Interviewer: The target is a bacterial CYTH domain-containing protein, and the binder is a 65-residue minibinder.

Target sequence: MYIMEIEAKFLIENPNELESFLNNFVNPIELEINDIYFDDNYLNLLKNYHCAFRIRKENEKFYFTIKRKLQDNNNLFKRIEIEKEITSGIYEKLKKSEFYFCFDNIKIKIFPIIEIFLKRKLYLIGNLKVSSDKVIFNDRITMNFLEIEGNENDILEFINNLRKHFNLVEWKISKLETALKFNYGFY

Starting design: NIEITTTVEEGENSVTFTVRVRDEDRGIITTYILGVTFRELTPDDEDGDVPFRLDVSFSEEKEPI

Backbone model:
Amino acid sequence: MYIMEIEAKFLIENPNELESFLNNFVNPIELEINDIYFDDNYLNLLKNYHCAFRIRKENEKFYFTIKRKLQDNNNLFKRIEIEKEITSGIYEKLKKSEFYFCFDNIKIKIFPIIEIFLKRKLYLIGNLKVSSDKVIFNDRITMNFLEIEGNENDILEFINNLRKHFNLVEWKISKLETALKFNYGFY
Amino acid sequence: NIEITTTVEEGENSVTFTVRVRDEDRGIITTYILGVTFRELTPDDEDGDVPFRLDVSFSEEKEPI
């Protein structure tokens, strides 16, 4: 259960070549992931409180996740993450519900705004979590992302090694923000 | 040089993380305390117009090494 998330994100043009390279380190863990993000009509959680709340189905396990953006001047995503496993029954209730999200002195009513489906190949390479993600937006648009999560120095070193073999295109917004651009023209 | 220590206290409907970040280069220890309480609500409860409530707390304290 990891509280401080540090990651780099890239758009991948050829996931097969990248995955063949990563397979030389370890065999991947294959995950099917369905994420449902919650906010209000004004996206206050995301825009004003710099938070994201989601429920996740990951194969046969269910979670809720809270992420809060940390201020940082580099090109890495740095967030505080709280994740707790929940029952399938709670997941199914939350999926259909609005509820109160209470943070400090703020109480807002949030509800499902975006659903994201992805297939992940997760490579555990030393202390790094390296993910090759196939994300399907609006049933028609597929994007492939590389995410590298770990400590900052290990991430940067791994990126330097990857750039010897691949052209890495930085992707500077979250999956939630990307989905909002495709679904609602926001962002 | 950065050292991170995490402890977790998990209750039936809650979890609390204490994260201690020791940054020797800056001479600072930062302690984060993150709490989450998840509650199922009934119509008789305060805020029972919705079936769930999530209470999140976040504190940050900095001190010199």
């Amino acid at each position: 259960m990891y509280i401080m998330e540090i990651e780099a994100k890239f758009l991948i043009e050829n996931p097969n070549e990248l995955e063949s390279f990563l397979n030389n380190f370890v065999n991947p863990i294959e995950l099917e992931i369905n994420d449902i993000y919650f906010d209000d009509n004004y996206l206050n959680l995301l825009k004003n409180y710099h938070c994201a709340f989601r429920i996740r189905k990951e194969n046969e396990k269910f979670y809720f996740t809270i992420k809060r953006k940390l201020q940082d001047n580099n090109n890495l995503f740095k967030r505080i993450e709280i994740e707790k496993e929940i029952t399938s029954g709670i997941y199914e209730k939350l999926k259909k519900s609005e509820f109160y999200f209470c943070f400090d002195n703020i109480k807002i009513k949030i509800f499902p705004i975006i659903e994201i489906f992805l297939k992940r190949k997760l490579y555990l390479i030393g202390n790094l979590k390296v993910s090759s993600d196939k994300v399907i937006f609006n049933d028609r648009i597929t994007m492939n992302f590389l995410e590298i999560e770990g400590n900052e120095n290990d991430i940067l070193e791994f990126i330097n090694n990857l750039r010897k073999h691949f052209n890495l295109v930085e992707w500077k917004i979250s999956k939630l923000e990307t989905a909002l651009k495709f679904n609602y023209g926001f962002y | 040089n950065i050292e991170i220590t995490t402890t977790v206290e998990e209750g039936e409907n809650s979890v609390t993380f204490t994260v201690r970040v020791r940054d020797e280069d800056r001479g600072i220890i930062t302690t984060y305390i993150l709490g989450v309480t998840f509650r199922e609500l009934t119509p008789d409860d305060e805020d029972g117009d919705v079936p769930f409530r999530l209470d999140v707390s976040f504190s940050e304290e900095k001190e010199p090494i």

How does the binder sit?

Designer: All structures and binding outcomes here come from computation, not measurement. The binder's fourth strand pairs with a target strand, with F52, L54 and V56 making backbone hydrogen bonds to the target's Y100 and C102. Side chains from the binder's sheet cover a largely hydrophobic surface that includes the target's I3, F64, I66, I80 and I82. In the loop before that fourth strand, the binder's D47 and D49 form salt bridges with the target's K107 and K109.

Interviewer: What happens with L54K, in the binder's fourth strand?

Designer: It is predicted to be very damaging. The leucine nestles among the target's F53, F64, I66 and F101 while its backbone takes part in the strand pairing. With lysine, the binder has no reliable placement. The likely reason is that a charge entering this oily pocket gives up water and finds no acidic partner.

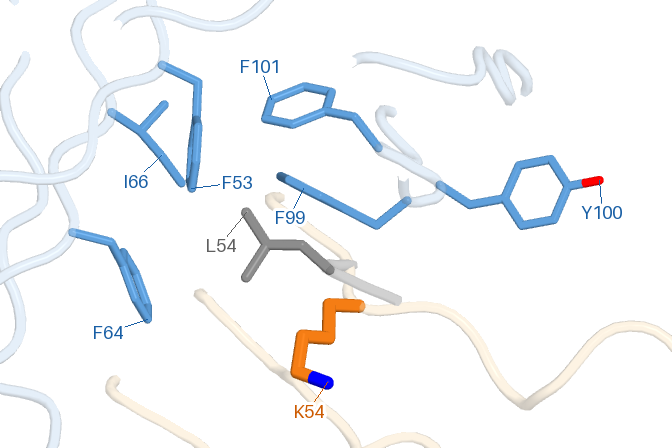
L54K laid onto the earlier pose near the target's F53, F64, I66 and F101, with the old side chain gray, the new one orange and target residues blue. The close-ups each come from a single predicted structure, whose polar contacts are dashed; some don't hold up in repeat predictions, and the text doesn't count them.

Interviewer: And D49M, in the loop?

Designer: Predicted binding is reduced. The aspartate lies against the target's Y100, hydrogen-bonds to it and forms a salt bridge with K109. The methionine variant's pose is uncertain. Methionine could still touch a tyrosine ring, but it cannot replace the carboxylate, so the polar interactions appear to matter here.

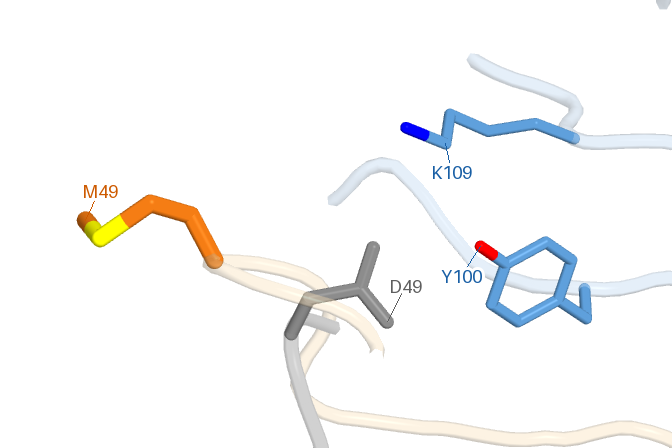
D49M with the target's Y100 and K109.

Interviewer: How does L34R fare in the third strand?

Designer: It ranks lower. The leucine meets the target's I3, I80 and I82, and no dependable complex emerges with arginine. Isoleucines offer a charged group nothing to bond with, which probably makes this patch a poor home for it.

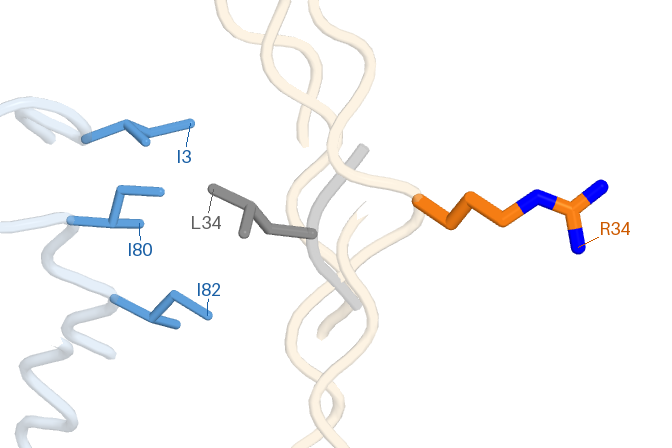
L34R laid onto the earlier pose, with the target's I3, I80 and I82.

Interviewer: What about D47I, back in the loop?

Designer: That substitution is predicted to diminish binding. The aspartate rests against the target's Y100 and pairs its charge with K107. Isoleucine leaves the binding mode unresolved. As at position 49, a hydrophobic side chain seems a poor exchange for an acid facing a lysine.

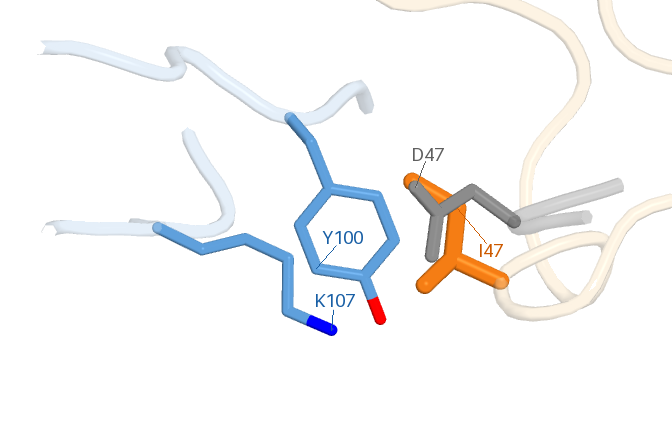
D47I beside the target's Y100 and K107.

Interviewer: What does V50A do in the same loop?

Designer: It is predicted to be harmful. The valine fits against the target's E98, F99, Y100 and K109, just ahead of the paired strand. With alanine, the binder cannot be placed with confidence. A lone methyl group presumably covers too little of that surface.

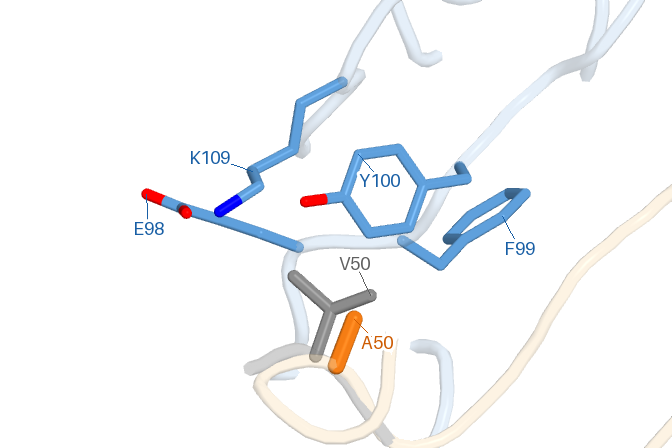
V50A with the target's E98, F99, Y100 and K109.

Interviewer: And F38S, in the third strand?

Designer: This variant ranks lower than the working design, which is still the starting one. The phenylalanine reaches the target's F64 and the helix residues I90 and L94. Serine yields no trustworthy pose, and it is probably too small and polar to cover this hydrophobic patch.

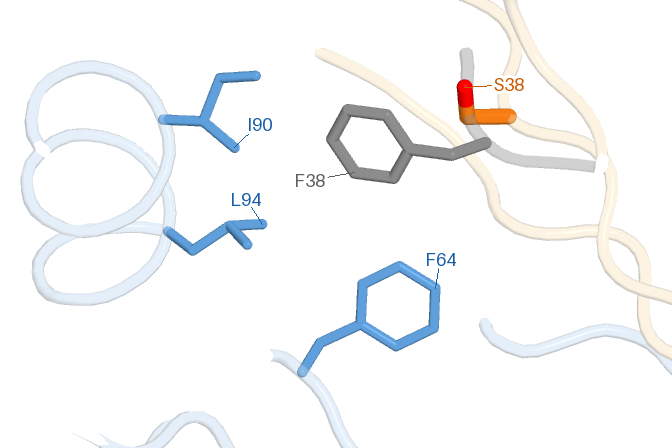
F38S near the target's F64, I90 and L94.

Interviewer: Suppose the substitution at position 50 is V50T.

Designer: Predicted binding is reduced. Threonine has nearly the shape of valine, with a hydroxyl replacing one methyl, yet the fit against the target's E98, F99 and Y100 gives way to an uncertain pose. Taken with alanine, this suggests the site needs both valine's bulk and its nonpolar character.

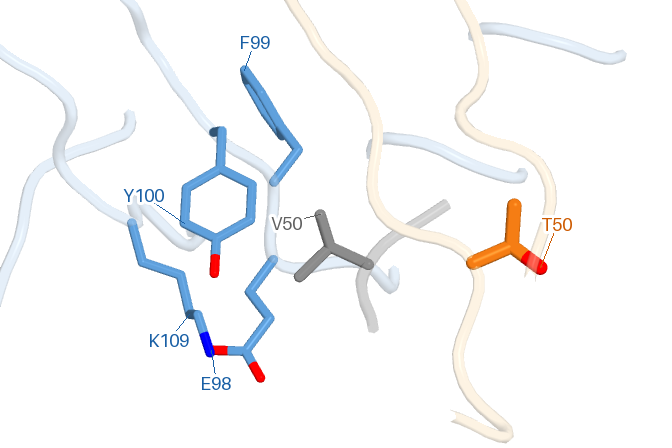
V50T laid onto the earlier pose, with the target's E98, F99, Y100 and K109.

Interviewer: How about V15T, in the second strand?

Designer: It is predicted to boost binding, and this variant becomes the working design. The valine only grazes the target's I82, whereas threonine hydrogen-bonds to K84. The chemical swap is the same as at position 50, but here there seems to be little hydrophobic contact to lose, and the hydroxyl has a partner within reach.

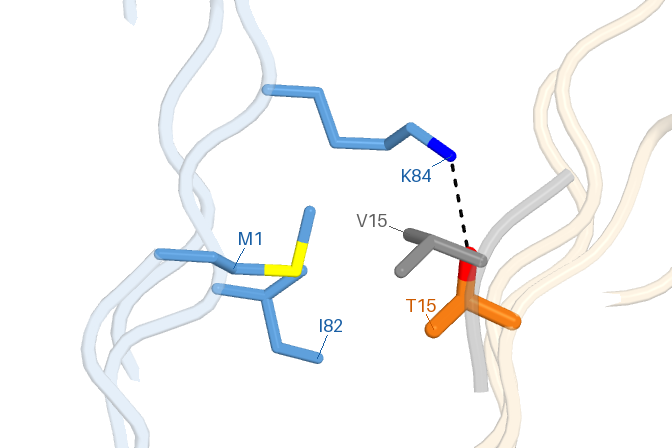
V15T with the target's M1, I82 and K84.

Interviewer: With T15 in place, what does F38L do?

Designer: It is predicted to be harmless, with no real gain, so F38 stays. Leucine keeps the contact with the target's F64 but no longer reaches I90 or L94. Set beside serine, it suggests that a sizeable hydrophobic group is what counts, and that the aromatic ring is optional.

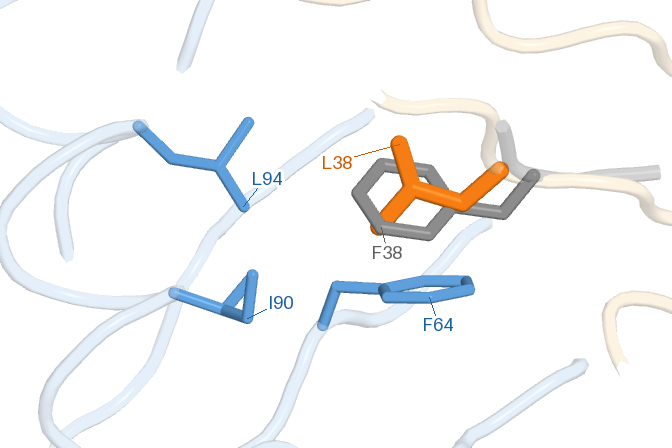
F38L near the target's F64, I90 and L94.

Interviewer: And T6K, in the first strand?

Designer: Predicted binding is essentially unchanged, and the working design keeps T6. The threonine leans on the target's I3, while lysine only brushes Y2. In this design, the I3 contact looks dispensable.

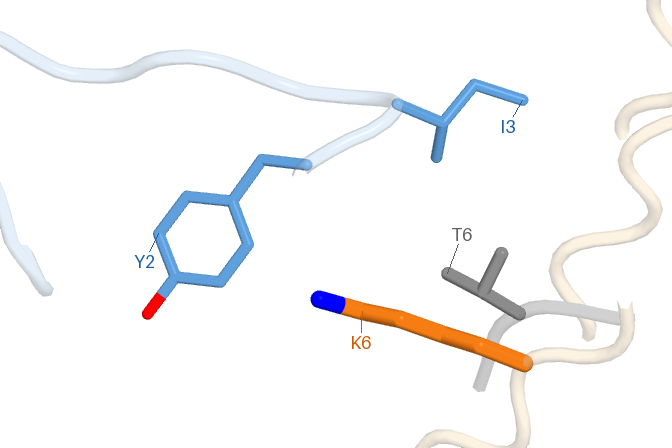
T6K beside the target's Y2 and I3.

Interviewer: What comes of R53N, in the fourth strand?

Designer: It ranks far lower. The arginine lies against the target's C102 and close to the like charge of K107, so removing it might seem to relieve repulsion. Yet the asparagine variant has no well-defined pose, and the contacts do not fully explain why. The long side chain may provide useful packing, or asparagine, which is less suited to strands, may unsettle the paired edge.

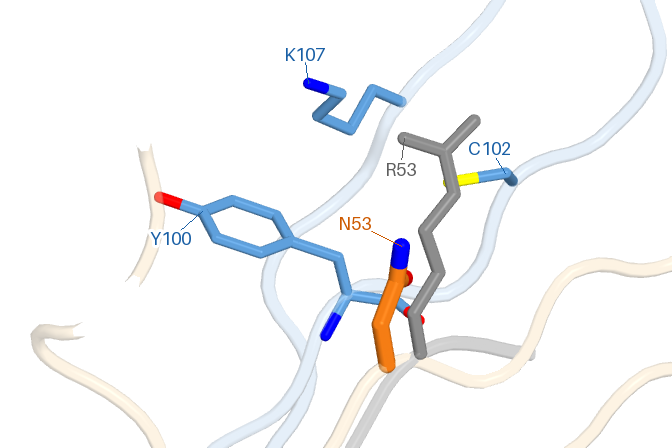
R53N with the target's Y100, C102 and K107.

Interviewer: What about V19Y, in the second strand?

Designer: Predicted binding is greatly improved, so the working design now carries Y19 along with T15. The valine touches the target's I3, whereas the larger tyrosine lies against M4, and aromatic rings generally pair well with methionine.

Other contacts shift too. The binder's V8 and F17 pick up the target's Y2, and T15 settles against I82. Meanwhile F17 leaves the target's M1, V36 leaves F64 and V50 leaves K109. The benefit may therefore come from a better fit around the target's N-terminal strand as well as from the ring itself.

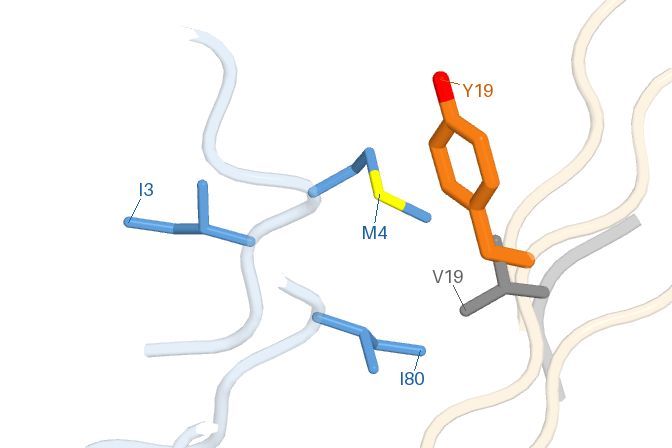
V19Y with the target's I3, M4 and I80.

Interviewer: On that background, how does its strand neighbor respond to F17L?

Designer: The substitution is predicted to be tolerated, ranking about level, and is not carried forward. The phenylalanine touches the target's Y2, I3, I80 and I82, and leucine keeps all but I3. As at position 38, a somewhat smaller hydrophobic side chain appears sufficient.

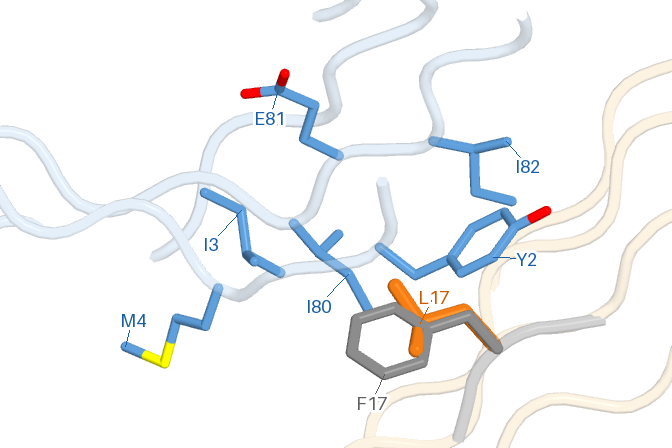
F17L among the target's Y2, I3, M4, I80, E81 and I82.

Interviewer: What if T6K is made now, with Y19 present?

Designer: Here it is predicted to be highly damaging. Neither threonine nor lysine holds a steady contact with the target, so the effect looks indirect. The contacts that arrived with Y19 disappear: V8 and F17 lose the target's Y2, and T15 loses I82. The binder's V36 and L54 meet the target's F64 again, and V50 returns to K109.

Lysine may be incompatible with the arrangement that Y19 brings, which would explain why it costs nothing before that arrangement exists. A substitution that is harmless in one design needs reassessing in another.

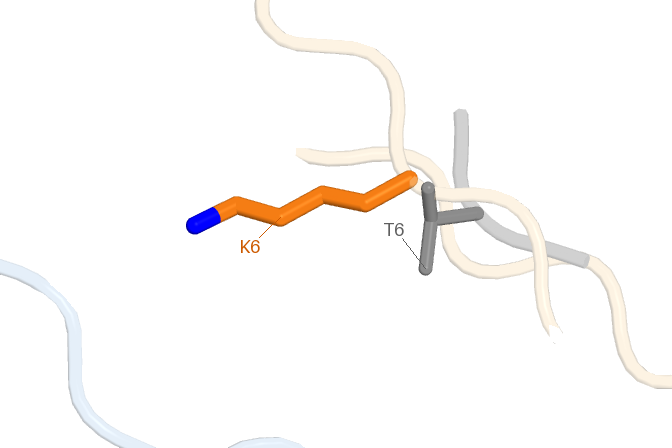
T6K, with no target residue close enough to be drawn.

Interviewer: And F58Y, in the fourth strand?

Designer: It is predicted to diminish binding sharply. The phenylalanine sits among the target's R68, L70, I80 and F103. Tyrosine keeps these neighbors except L70, and the binder's L34 loses touch with the target's E81. The added hydroxyl may crowd the site or be buried without a partner, though such modest contact changes do not fully account for so large a drop.

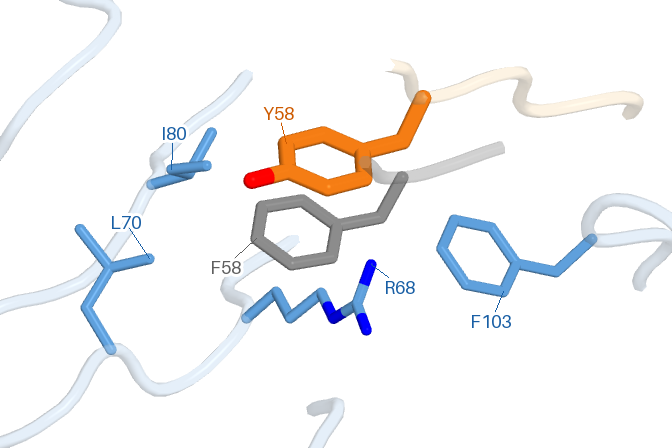
F58Y with the target's R68, L70, I80 and F103.

Interviewer: Which design is best overall?

Designer: The one with V15T and V19Y. It ranks far higher than the start, and its interface is predicted with confidence. That interface also includes a salt bridge from the binder's E10 to the target's K84.

Final design: NIEITTTVEEGENSTTFTYRVRDEDRGIITTYILGVTFRELTPDDEDGDVPFRLDVSFSEEKEPI

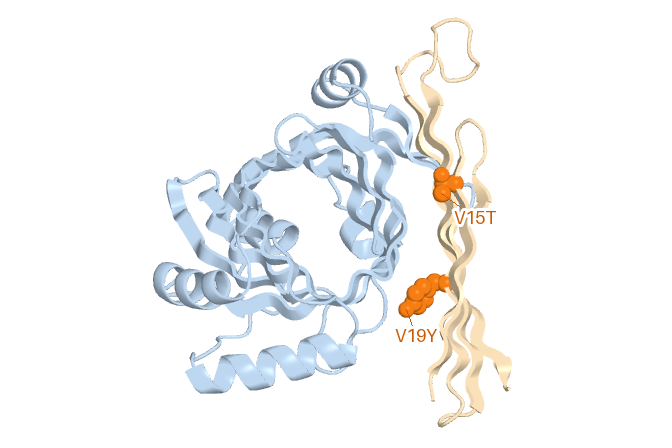
The final complex, with the target pale blue, the binder pale orange and the side chains that differ from the start as orange spheres.

Interviewer: So what does this target want from a binder?

Designer: The predictions favor a strand paired with the target's Y100 and C102, backed by hydrophobic side chains: leucine at binder positions 34 and 54, valine at 50 and phenylalanine at 58. At 17 and 38, either phenylalanine or leucine serves. They also favor aspartates at 47 and 49 facing the target's K107 and K109, arginine at 53, a threonine hydroxyl at 15 for the target's K84, and tyrosine at 19 against its M4.

They disfavor positive charges at 34 and 54, hydrophobic replacements for the loop aspartates, smaller or more polar side chains at 38 and 50 such as serine, alanine or threonine, asparagine at 53 and an added hydroxyl at 58. With Y19 present, they favor keeping threonine at position 6 over lysine, even though it makes no steady contact with the target.